# Nanobody swaps at an arginine loop of an AlpA family protein

An arginine, ringed by nanobody side chains, marks the binding site on the target, an AlpA family phage regulatory protein from Janthinobacterium sp. FT14W. Every structure and outcome here comes from computation, not from experiment.

Target: MENKRMFKQKRHISTQTDYQSDELIFPQNETKKTTMPKHFQELIDAARENPNRGVLRAHPAAKKAGYAISTLWRDVKAGVFVKPIQISVRSVAWIEIEIDAILAAKTLMSRTNQKIDMKQFVELLSAPITHSDID

Starting nanobody: EVQLQASGGGLVQAGGSLRLSCAASRSLSDFEFAGWYRQAPGKQRELVASILITDRTKYPDSVKGRFAISRDNAENTVYLQMNSLKPEDTAVYYCNTEDYDDEEFWGQGTQVTVSS

Numbering runs sequentially along each chain, without an antibody scheme. The arginine is target R90, which shares a loop with V89. The site also includes loop residues R57 and P84, strand residues Q86, S91 and V92, and helix residues A58, H59, I69 and W73.

Each mutant is built from and compared with the reference, the best design so far. Swaps always refer to the binder.

## R56->E + E104->W

What happens when CDR2 reverses a charge and CDR3 trades an acid for a ring?

Result: The mutant is a poorer predicted binder. Binder R56 hydrogen-bonds to target Q86, which E56 only grazes. W104 lies against target R90 but cannot form the salt bridge of E104. Either loss could be responsible, and the reference stays.

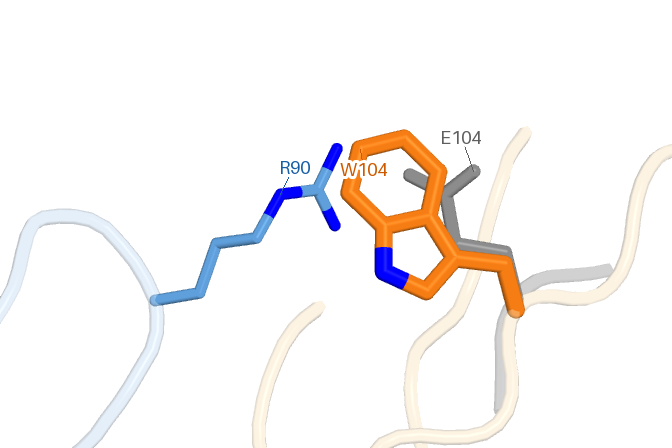
E104->W beside target R90, with the old side chain gray, the new one orange and the target blue. In every panel, a dashed line is a polar contact in that particular model; some don't hold up in repeat predictions, and the text doesn't count them.

## L52->Y + Y100->W

How do larger side chains fare in CDR2 and CDR3?

Result: This is a far poorer predicted binder. In the reference, L52 rests against target Q86 and R90, while Y100 covers target A58, H59 and I69 and hydrogen-bonds to W73. Crowding is plausible, but the mutant cannot be placed reliably enough to tell.

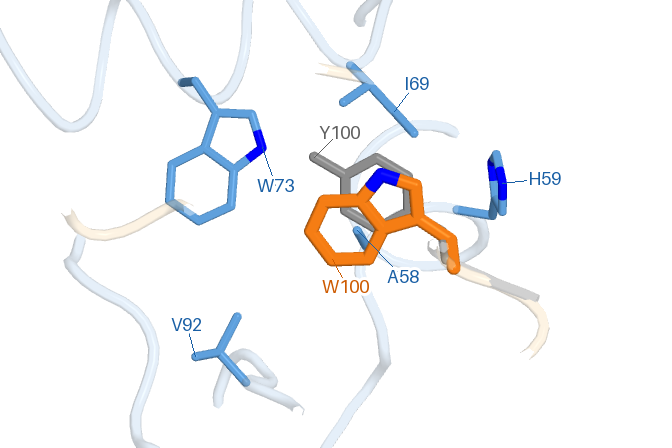
Y100->W, laid onto the earlier pose, with target A58, H59, I69, W73 and V92.

## D101->T

What does threonine do in place of a CDR3 aspartate?

Result: The swap gives a poorer predicted binder. D101 only brushes target H59, and T101 keeps no consistent contact with the target. The pose also moves. So faint a contact hardly explains the outcome, although the aspartate may help shape the loop.

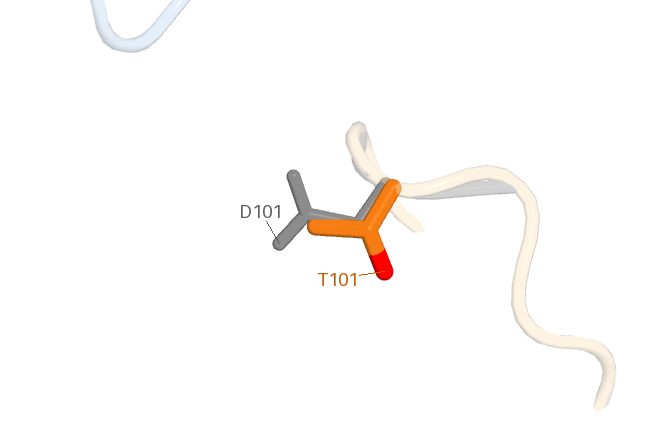
D101->T, with the old binder laid onto the new pose and no target residue near enough to draw.

## E32->Y + L52->N

Can CDR1 take a ring while CDR2 takes a small amide?

Result: The pair makes a much poorer predicted binder. In the reference, E32 forms a salt bridge with target R57, touches S91 and hydrogen-bonds to the V92 backbone. Tyrosine lacks its charge, and asparagine lacks the nonpolar bulk of L52. The mutant's pose is too uncertain to read new contacts from.

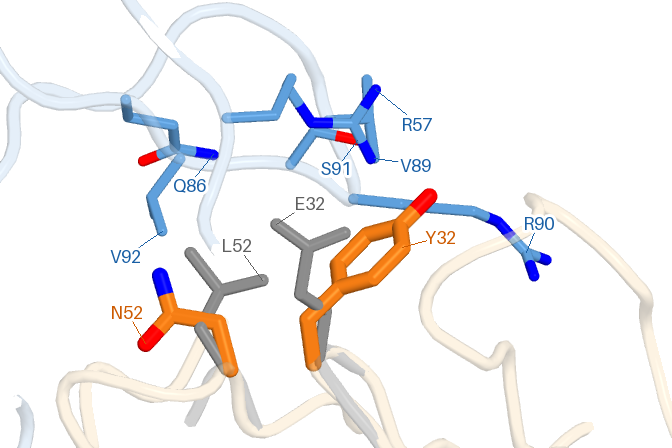
E32->Y + L52->N, laid onto the earlier pose, with target R57, Q86, V89, R90, S91 and V92.

## E32->V + D102->Q

What if an acid in CDR1 and another in CDR3 become neutral?

Result: Again the mutant is a far poorer predicted binder. Binder E32 and D102 both form salt bridges with target R57, which neither replacement can do. No dependable pose emerges, perhaps because that arginine loses its partners.

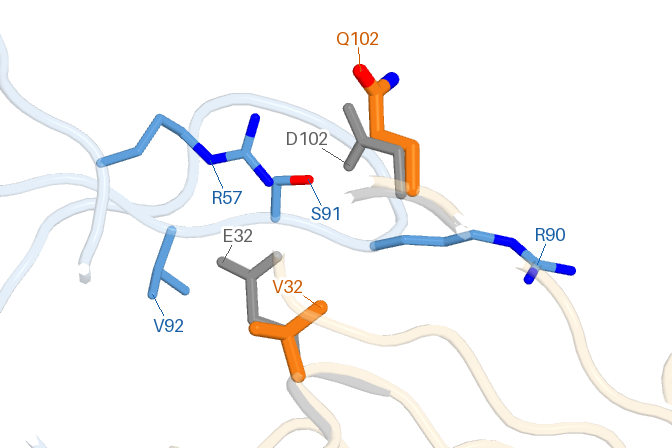
E32->V + D102->Q, laid onto the earlier pose, with target R57, R90, S91 and V92.

## T54->H + E104->R

How do a histidine in CDR2 and an arginine in CDR3 fare?

Result: Together they yield a much poorer predicted binder. The compact T54 nestles against target W73 and P84, where histidine may not fit. R104 replaces the salt-bridge partner of target R90 with a like charge. Without a trustworthy pose, both explanations remain guesses.

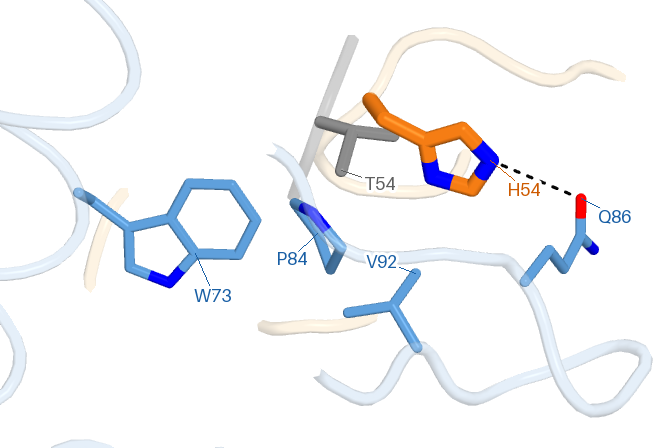
T54->H with target W73, P84, Q86 and V92.

## E32->H + L52->I

What comes of pairing a CDR1 histidine with a CDR2 leucine isomer?

Result: A far poorer predicted binder comes of it. Histidine cannot supply the negative charge that E32 offers target R57. Isoleucine branches nearer the backbone than leucine and may sit differently against target Q86 and R90. The binder's placement is unresolved, and neither swap can be singled out.

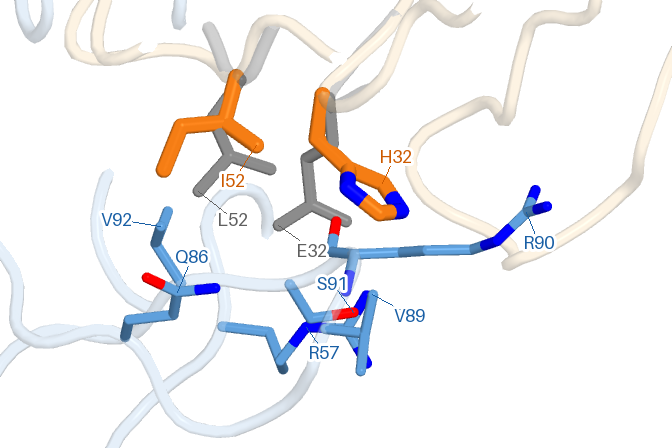
E32->H + L52->I, laid onto the earlier pose, with target R57, Q86, V89, R90, S91 and V92.

## E98->K

What does a charge reversal at CDR3 position 98 do?

Result: The mutant is a better predicted binder and becomes the reference. E98 lies along target R90 and forms a salt bridge with it. K98 still lies there, but hydrogen-bonds to the R90 backbone and to target S91. Elsewhere, binder D101 gains a hydrogen bond to target H59, binder E104 settles against R90, and framework Y37 loses its hydrogen bond to R90.

Lysine's long chain can reach a backbone carbonyl and donate a hydrogen bond. The new contacts apparently outweigh both the lost salt bridge and the nearby like charge of target R57, possibly because E104 still pairs with R90.

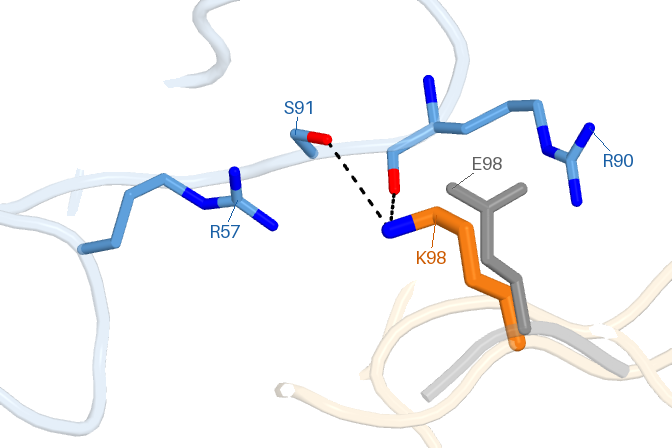
E98->K with target R57, R90 and S91.

## F33->T + Y100->H

How do smaller side chains fare at aromatic positions in CDR1 and CDR3?

Result: They make a far poorer predicted binder. Like F33, T33 touches target R90, and it adds a hydrogen bond to that residue's backbone. H100 keeps contact with target A58 and W73 but loses tyrosine's reach to I69 and its hydrogen bond to W73. Binder E104 also sits less closely on R90. An added hydrogen bond evidently does not guarantee a gain.

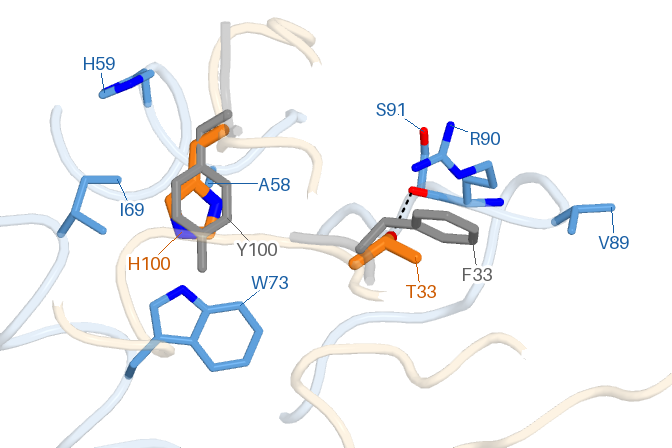
F33->T + Y100->H with target A58, H59, I69, W73, V89, R90 and S91.

## E32->D + Y100->M

What about a shorter CDR1 acid with a flexible CDR3 side chain?

Result: This too is a much poorer predicted binder. D32 keeps the salt bridge to target R57 but loses the contacts with S91 and V92, including the backbone hydrogen bond. M100 touches target A58 and W73, but misses I69 and the hydrogen bond to W73. Reach may matter at both positions.

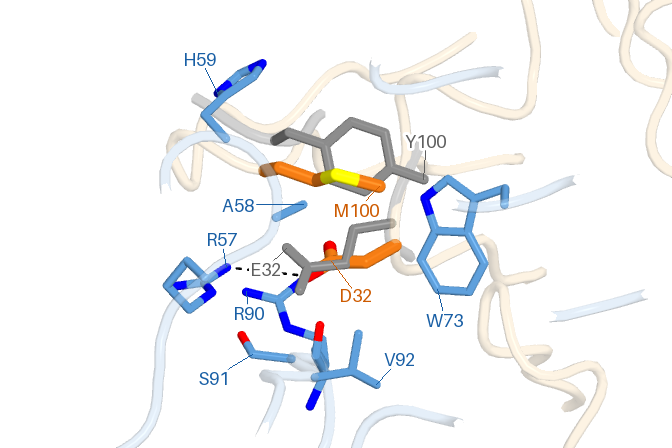
E32->D + Y100->M with target R57, A58, H59, W73, R90, S91 and V92.

## E32->I + D101->Y

Can bulky, uncharged residues stand in for acids in CDR1 and CDR3?

Result: The outcome is a far poorer predicted binder. Isoleucine can make neither the salt bridge of E32 to target R57 nor its hydrogen bond to V92. Tyrosine displaces D101, which now hydrogen-bonds to target H59. The modelled complex is too doubtful to show what replaces these contacts.

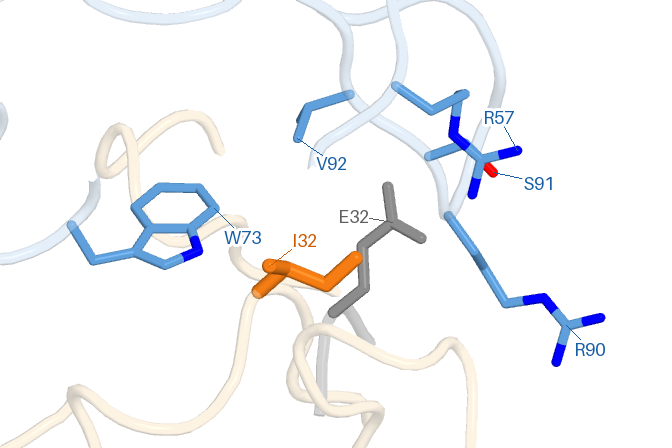
E32->I with target R57, W73, R90, S91 and V92.

## R56->Y + D102->E

How does a CDR2 ring combine with a longer CDR3 acid?

Result: The combination is a poorer predicted binder. Y56 leans on target Q86, which R56 scarcely reaches in this reference, and E102 preserves the salt bridge of D102 to target R57. Binder Y37 regains its hydrogen bond to R90, but binder E32 and E104 lose close packing against V92 and R90, respectively. These mixed changes give no clear cause.

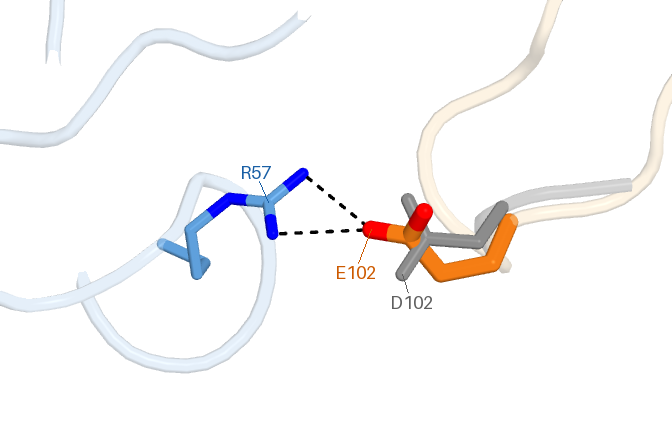
D102->E with target R57.

## L52->Y

What does tyrosine at CDR2 position 52 do alone?

Result: By itself it produces a far poorer predicted binder. No credible pose is found to replace the one with L52 against target Q86 and R90. The ring may not fit that space, and this swap could have been enough to account for the earlier outcome with Y100->W.

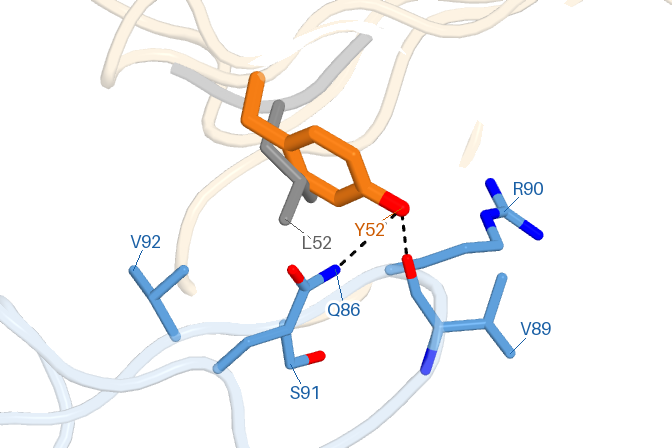
L52->Y with target Q86, V89, R90, S91 and V92.

## D102->E

What does one extra methylene do at CDR3 position 102?

Result: The longer acid makes a poorer predicted binder. Its salt bridge to target R57 survives, but binder E32 loses its packing against target V92, as it does when R56->Y is also present. Since both acids share R57, lengthening one may disturb the other.

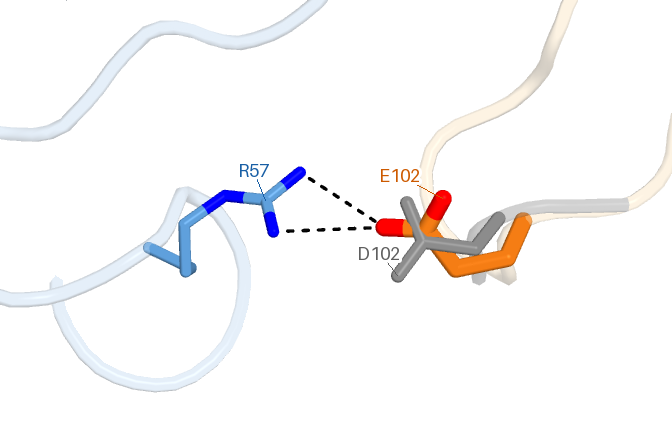
D102->E with target R57.

## L52->Q

How does glutamine compare with leucine in CDR2?

Result: It gives a much poorer predicted binder. Q52 stays against target R90 and hydrogen-bonds to the V89 backbone, but gives up leucine's contact with Q86. Binder D101 also loses its hydrogen bond to target H59. Taken with the other swaps here, this suggests that the spot suits leucine's particular nonpolar shape.

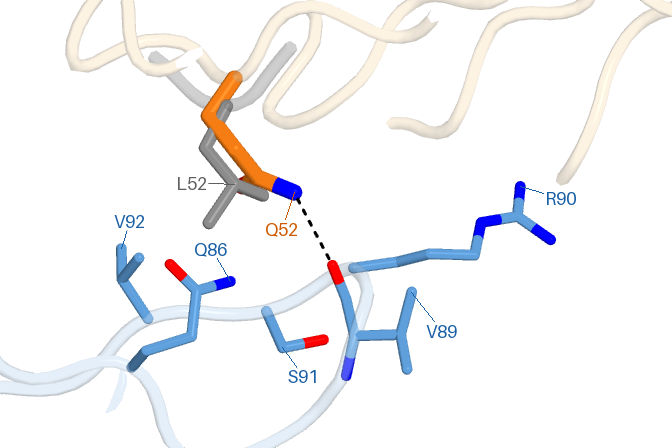
L52->Q with target Q86, V89, R90, S91 and V92.

## K58->N + E104->D

What happens when side chains in CDR2 and CDR3 are shortened?

Result: The mutant is a better predicted binder and takes over as the reference. Binder K58 skims target Q86, while N58 skims V89. D104 keeps the salt bridge to target R90 without glutamate's packing, and binder E32 loses its packing against V92. These contacts do not explain the gain, and neither swap is tested alone.

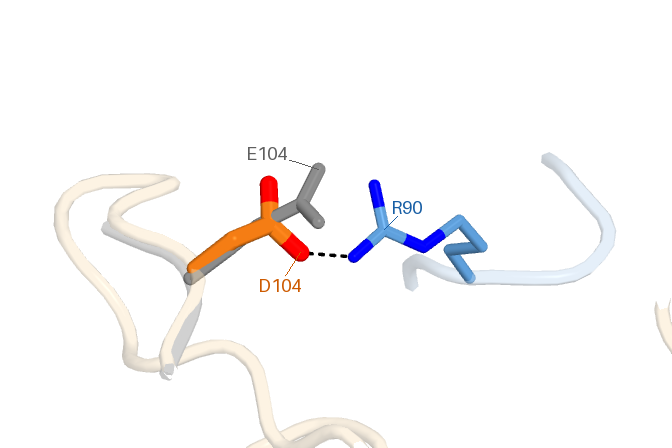
E104->D with target R90.

## The resulting design

The best design overall carries K58->N + E98->K + E104->D. It is a far better predicted binder than the start, with a confidently modelled interface.

Final nanobody: EVQLQASGGGLVQAGGSLRLSCAASRSLSDFEFAGWYRQAPGKQRELVASILITDRTNYPDSVKGRFAISRDNAENTVYLQMNSLKPEDTAVYYCNTKDYDDEDFWGQGTQVTVSS

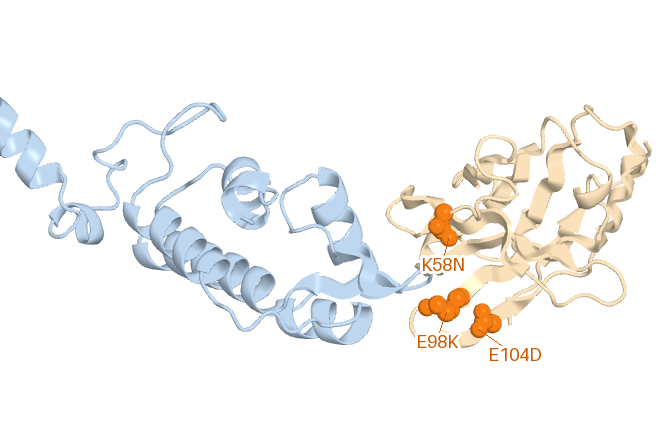
The whole final complex, with the target pale blue, the binder pale orange and side chains that differ from the start as orange spheres.

## What this target wants

At target R90, the predictions favor an acid at binder position 104, with F33 and L52 packed alongside. They prefer lysine to glutamate at 98, where it reaches the R90 backbone.

At target R57, they favor binder E32, long enough to reach S91 and V92 as well, and the shorter D102. Around target W73, the favored design has binder I53, a compact T54 and Y100, which spans A58 and I69 and hydrogen-bonds to W73. Binder D101 supplies a hydrogen bond to target H59.

The clearest swaps to avoid are those that lower predicted binding alone: L52->Y, L52->Q, D101->T and D102->E. Replacing E32 or Y100, or removing the negative charge at 104, also fares poorly, though always alongside another swap. Overall, the predictions favor acids of suitable length beside the target's arginines, and they do not reliably reward a new hydrogen bond gained at the cost of packing.